# Fitting a minibinder to a bacterial hydrolase

A serine in a Gly-His-Ser-Met-Gly motif marks the site on this target, a bacterial alpha/beta fold hydrolase. Every structure and outcome here is computed, with no affinity measurement behind it.

Target sequence: MHRTPRGHLRAAGGARGHGGSSAPHHGYRYDDHASDVVGLIRGLGLSRPVLLGHSMGGMTAAVVASRGAGVLRGLILVDPTFLSPERQREVRDSDVADQHRQALGSQTSDLVAQARARHPHRSPEIVELQAEARRKTRMSAFDVLTPPNPAYRDVVSAMDVPSLLVMGDKSPVVTLEMATELRSLNPRVRIEQVQDAGHGLPFEQPERLGEVVLSFLRGLS

The 65-residue starting binder, our first lead: MSEYLKVKLSQFKLFFGIPDEDEDRITFYRLNGEDAPLQRYVAVYEDKDGDDYLMAVYQDPFTFL

In silico complex, binder last:
Amino acid sequence: MHRTPRGHLRAAGGARGHGGSSAPHHGYRYDDHASDVVGLIRGLGLSRPVLLGHSMGGMTAAVVASRGAGVLRGLILVDPTFLSPERQREVRDSDVADQHRQALGSQTSDLVAQARARHPHRSPEIVELQAEARRKTRMSAFDVLTPPNPAYRDVVSAMDVPSLLVMGDKSPVVTLEMATELRSLNPRVRIEQVQDAGHGLPFEQPERLGEVVLSFLRGLS
Amino acid sequence: MSEYLKVKLSQFKLFFGIPDEDEDRITFYRLNGEDAPLQRYVAVYEDKDGDDYLMAVYQDPFTFL
Repeated sequence: MHRTPRGHLRAAGGARGHGGSSAPHHGYRYDDHASDVVGLIRGLGLSRPVLLGHSMGGMTAAVVASRGAGVLRGLILVDPTFLSPERQREVRDSDVADQHRQALGSQTSDLVAQARARHPHRSPEIVELQAEARRKTRMSAFDVLTPPNPAYRDVVSAMDVPSLLVMGDKSPVVTLEMATELRSLNPRVRIEQVQDAGHGLPFEQPERLGEVVLSFLRGLS
Repeated sequence: MSEYLKVKLSQFKLFFGIPDEDEDRITFYRLNGEDAPLQRYVAVYEDKDGDDYLMAVYQDPFTFL
């Protein structure tokens, strides 16, 4: 019933995101992000797609998979933001949020110039997209770091589809110790490490990511 | 008012390694929401066998750095 022509589609469910509230329990959390993705799947009438997610999109994808009900046929997590309560607090206490607040005060052209300096080999289209997205990202994007949020160990334990975890060898987010634990929690999780990649893996090693993903997909059928 | 909109993001296929001949099989959406805190893009791809794939590559604060 939620399948409609593209363009003007209605929501599949009761996603929450009202009011840009600064209160953590009323913010936009991973359950809200996951509901929006399910809403897209339902609205487009997709039948058990494979879902790939990176970073926050990765944690979101894991939450979708953890809900079960035959929504997906497979899952690919690319350096997902699986953060323990300690690491959530560490990120909140870091200058990451302050750097973003400063970026909101900058012109898009300045952000593009800074990103080009930091990432000289990244395509200009991606650099411009990321700079514009950064300017449009509210501070409430960090609500996912504040309790209550799904614990990633519980999310991973509940995922019910074949799953690939792709991690960068230089990622501070997903470590080999974490990946080993996750495989023990859920035997459907396969681990692939990509060399010369950090948390920005899709932008840093897109060809290797593609090879790893395609290999997994061929084995999935 | 719509919860998502079709958008044009012609180069996101590079992240997934999708072949050039499949470029016309990719549709990009932005998940809308007046209160959503960030731009959330999802690529929807149908391969030649009719299998559906979604790529939720959010441009989130942890990837800007």

## 1. Positions 35 and 62

Binder loop residue Asp35 grazes target Tyr28 and Arg138, while Phe62 rests on target Met56, Thr81 and Leu145. Are Asp35 to Leu and Phe62 to Thr a predicted gain, loss or wash?

A large loss. The candidate has no reliable pose, so contacts cannot tell us which edit matters.

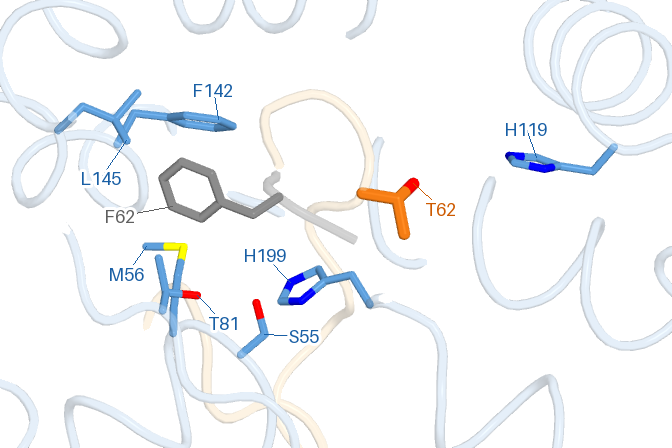
Phe62 to Thr near target Met56, Thr81 and Leu145, with the old side chain gray, the new one orange and target residues blue. Here and below, any dashes link polar atoms that lie close in one sampled model; the discussion ignores those that don't recur across predictions.

## 2. Positions 54 and 55

In the binder's third strand, Leu54 touches target Ile41, Pro49 and Leu51, and Met55 touches Leu52. Is predicted binding impaired by Leu54 to Trp with Met55 to Leu?

Yes. Leu55 keeps its contact, but the pose shifts and Trp54 loses target Ile41, Leu51 and a backbone hydrogen bond to Leu52. Its bulk may disturb strand pairing, though neither edit is isolated.

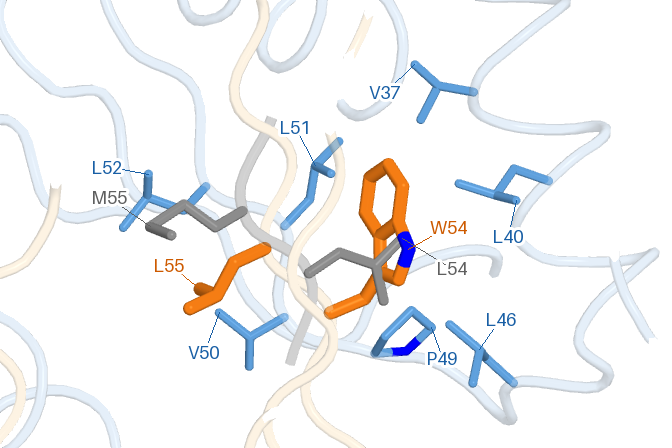
Leu54 to Trp and Met55 to Leu beside target Leu46, Pro49 and Leu52.

## 3. Positions 31 and 62

Binder loop residue Leu31 meets target Asp36 and Leu40; Phe62 meets Met56, Thr81 and Leu145. Do Leu31 to Phe and Phe62 to Trp affect modelled binding?

They seem to: it weakens. The binder shifts, Phe31 finds no stable partner, and Trp62 moves to target Gln130. Either larger side chain may fit poorly.

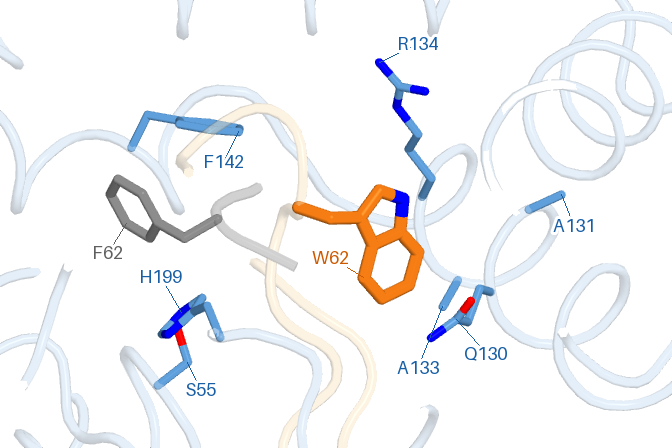
Phe62 to Trp near target Gln130, Ala133 and Arg134.

## 4. Position 35

Imagine changing only Asp35 to Ala, where the binder brushes target Tyr28 and Arg138. How would predicted affinity compare with the current lead's?

It is lower. Ala35 makes a backbone hydrogen bond to target Arg138, but distant binder Asp52 loses its bonds to Val50 and Arg73. Perhaps aspartate helps shape its loop.

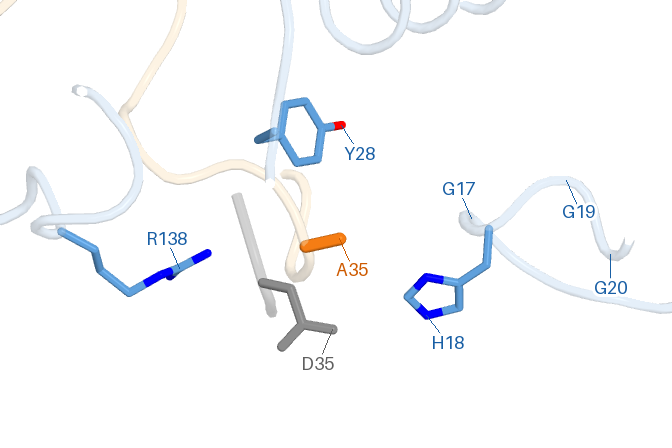
Asp35 to Ala near target Tyr28 and Arg138.

## 5. Positions 35 and 60

Binder Asp35 lies near target Arg138, and loop residue Asp60 hydrogen-bonds to target Ser55 and the Met56 backbone. Are Asp35 to Glu and Asp60 to Asn a computed gain, loss or wash?

A large loss, with no dependable pose. One edit lengthens a side chain and the other removes a charge; either could be responsible.

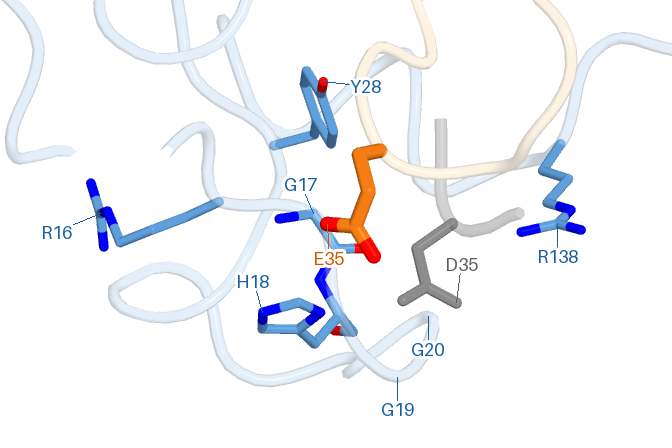
Asp35 to Glu, overlaid on the earlier pose, near target Tyr28 and Arg138.

## 6. Position 64

Near the binder's end, Phe64 lies against target His100, Ala133, Arg134 and Thr137. Does Phe64 to Met impair predicted binding?

It does. Met64 keeps only Ala133 and Arg134, suggesting that in this pose a flexible chain covers the patch less well than a ring.

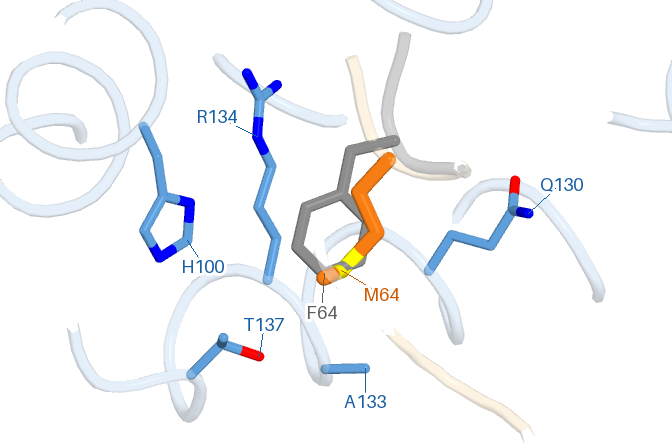
Phe64 to Met among target His100, Ala133, Arg134 and Thr137.

## 7. Position 35

Binder Asp35 only skims target Tyr28 and Arg138. Does Asp35 to Leu, by itself, affect modelled binding?

Apparently so: it weakens sharply, and no credible pose emerges. This edit alone is enough to reproduce the first candidate's result. Sparse contacts cannot explain that, but a role for aspartate in loop shape would fit all the substitutions so far.

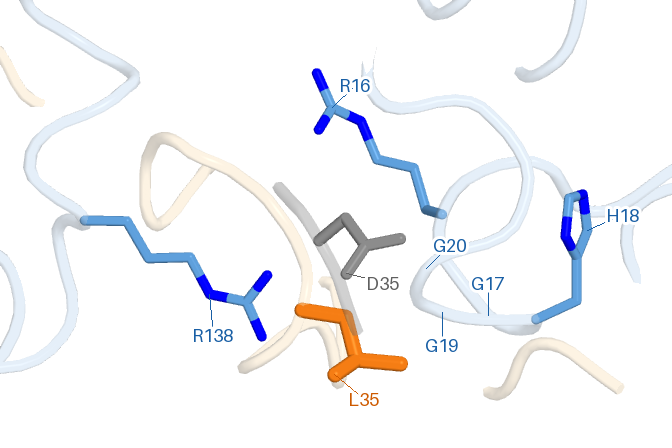
Asp35 to Leu near target Arg16 and Arg138.

## 8. Positions 11 and 15

On the binder's first helix, Gln11 touches target Glu125, and Phe15 touches Ile126, Pro202 and Phe203. Picture Gln11 to Leu with Phe15 to Met: how would predicted affinity compare?

It is much higher, and this candidate becomes the current lead. In a shifted pose, Leu11 reaches target Phe203 and Pro206, while Met15 reaches Leu52 and Leu209. The pair probably seats the helix better on this nonpolar surface, though the credit cannot be divided.

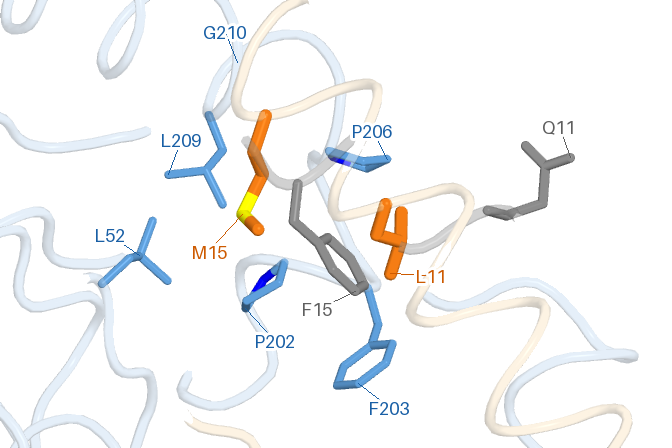
Gln11 to Leu and Phe15 to Met near target Leu52, Phe203, Pro206 and Leu209, with the old binder overlaid on the new pose.

## 9. Positions 5 and 23

Binder Leu5, in the first helix, contacts target Leu9; Glu23, in the second, contacts target Arg6. Are Leu5 to Pro and Glu23 to Ser a predicted gain, loss or wash?

A large loss. Both contacts fade, and binder Tyr4 lets go of target Gln130. Proline may distort the helix, while serine gives up reach and a charge complementary to arginine.

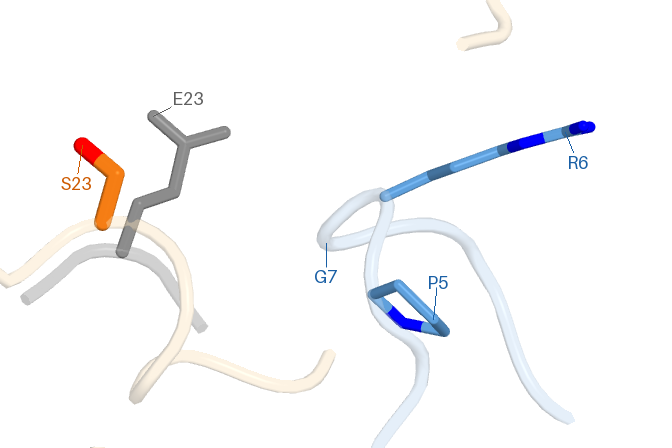
Glu23 to Ser beside target Arg6.

## 10. Positions 17 and 63

In the binder's loops, Gly17 grazes target Leu214, while Thr63 touches His54 and makes a backbone hydrogen bond to Arg122. Is computed binding impaired by Gly17 to Trp with Thr63 to His?

Yes, severely. Trp17 finds target Gly210, but the pose moves and His63 has no lasting contact. Either loop may lack room for a ring.

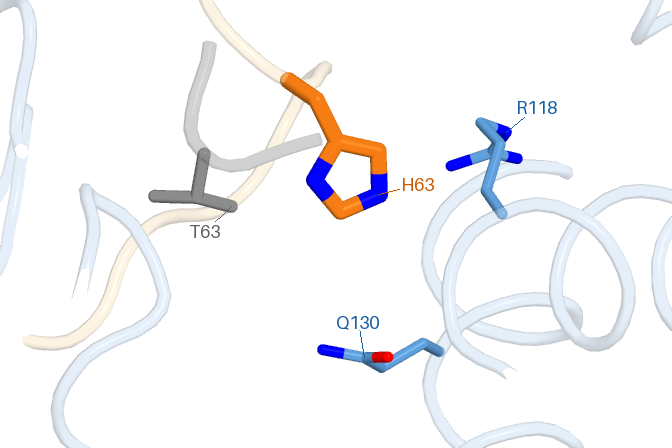
Thr63 to His near target Arg118 and Gln130, with the old binder overlaid on the new pose.

## 11. Position 52

Asp52, in the binder's third strand, forms a salt bridge with target Arg73. Does Asp52 to Glu affect predicted binding?

It doesn't appear to, so the current lead stays. Glu52 keeps the bridge, which seems to tolerate either length of acid.

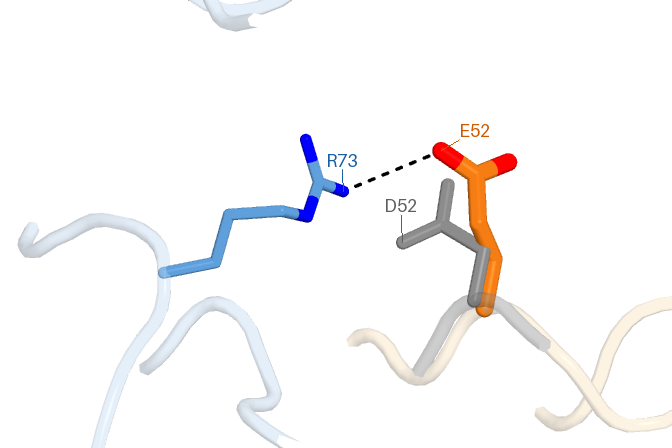
Asp52 to Glu beside target Arg73.

## 12. Position 38

Binder loop residue Leu38 rests on target Thr137 and Ala141. With only Leu38 to Ser, how would expected affinity compare?

It is roughly unchanged, and the edit is not kept. Ser38 hardly reaches either partner, so that packing probably contributes little.

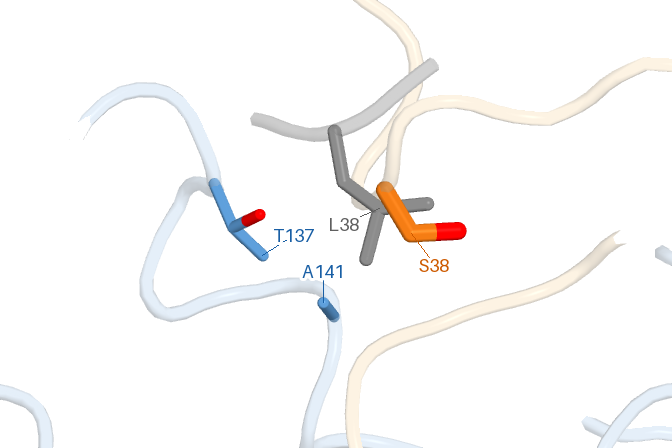
Leu38 to Ser near target Thr137 and Ala141.

## 13. Positions 21 and 57

Binder Glu21, in the second helix, has no regular partner. Val57, in the third strand, touches target Leu51 and Gly57 and pairs with the Leu52 backbone. Are Glu21 to Tyr and Val57 to Pro a modelled gain, loss or wash?

A large loss. The pose shifts, and neither new residue holds a contact. Proline lacks the amide hydrogen used in strand pairing, making it the likelier cause, though it is not tried alone.

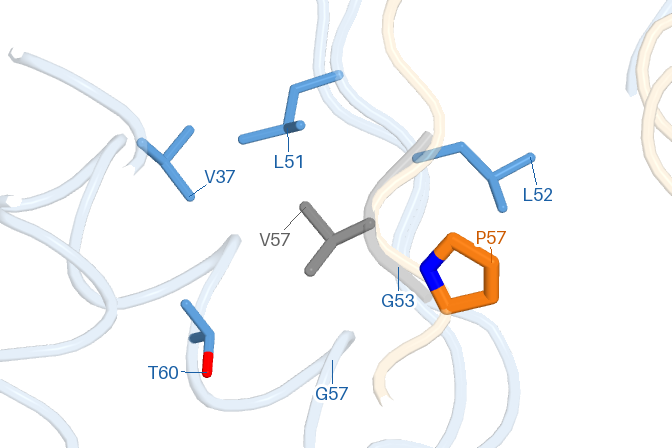
Val57 to Pro near target Leu51, Leu52 and Gly57.

## 14. Positions 14 and 64

Binder helix residue Leu14 meets target Pro206 and Glu207; Phe64 now meets Gln130, Ala133 and Arg134. Do Leu14 to Ile and Phe64 to Asn impair predicted binding?

No, it is preserved, and the current lead stands. Ile14 retains Pro206, and Asn64 retains Gln130. The ring at 64 may matter less in this pose than in the starting one, or Ile14 may compensate.

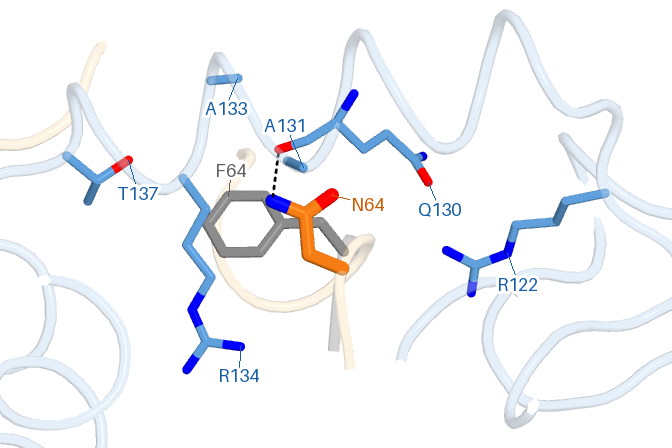
Phe64 to Asn near target Gln130, Ala133 and Arg134.

## 15. Position 62

Binder Phe62 now sits against target Met56, Phe142 and Leu145. Does Phe62 to Leu affect computed binding?

Seemingly not, and the edit is left behind. Leu62 still touches Met56 and Leu145, so a medium-sized nonpolar side chain appears sufficient.

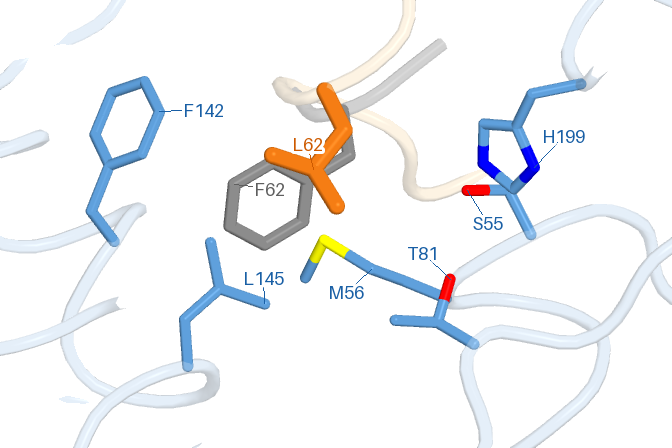
Phe62 to Leu among target Met56, Phe142 and Leu145.

## 16. Position 8

Lys8, on the binder's first helix, makes no consistent target contact. Suppose the only edit is Lys8 to Tyr: how would predicted affinity compare?

It is higher, and this candidate becomes the current lead. Tyr8 packs against target Phe203, as does binder Val7. The added nonpolar contact plausibly outweighs losses elsewhere, including binder Tyr4's hydrogen bond to target Gln130.

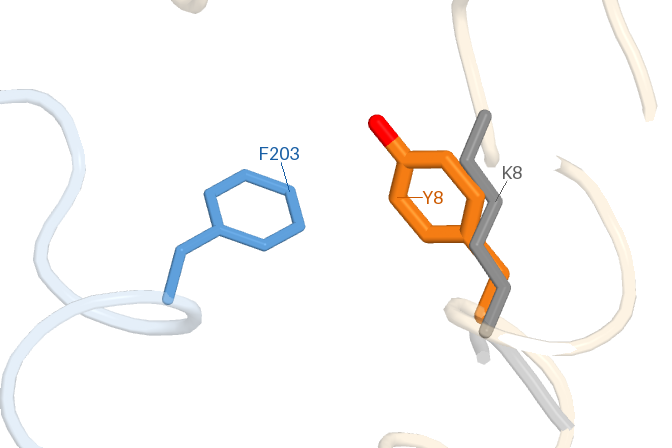
Lys8 to Tyr beside target Phe203.

## What this target wants

The best design carries Lys8 to Tyr, Gln11 to Leu and Phe15 to Met, and is predicted to bind far better than the start.

Its sequence: MSEYLKVYLSLFKLMFGIPDEDEDRITFYRLNGEDAPLQRYVAVYEDKDGDDYLMAVYQDPFTFL

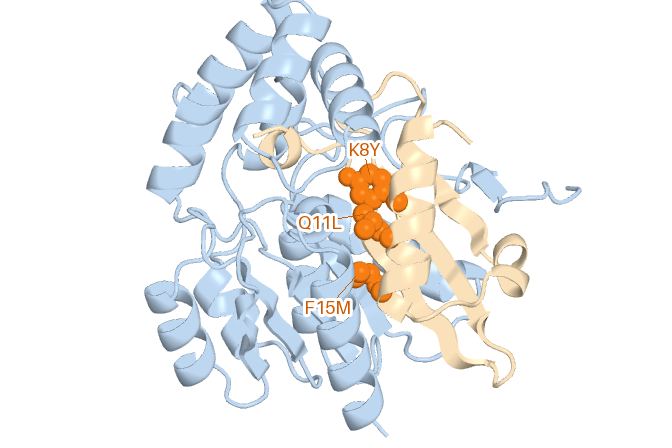
The final complex, with the target pale blue, the binder pale orange and the side chains changed from the start as orange spheres.

The predictions favor a nonpolar face on the binder's first helix: an aromatic at 8 and leucine at 11 against target Phe203, with methionine at 15 reaching Leu52 and Leu209. They also favor an intact third strand, with Leu54 and Ala56 pairing along the target's Val50 to Leu52 backbone. In the binder's tail, the favored design keeps Asp60 bonded to target Ser55, Thr63 against His54, and phenylalanine or leucine at 62 against Met56.

Binder position 52 accepts either acid, and 38 tolerates serine. Asp35 is best retained despite its few contacts. Prolines in the helix or strand, and larger rings at 17, 31, 54, 62 or 63, are best avoided, although that evidence comes entirely from paired edits.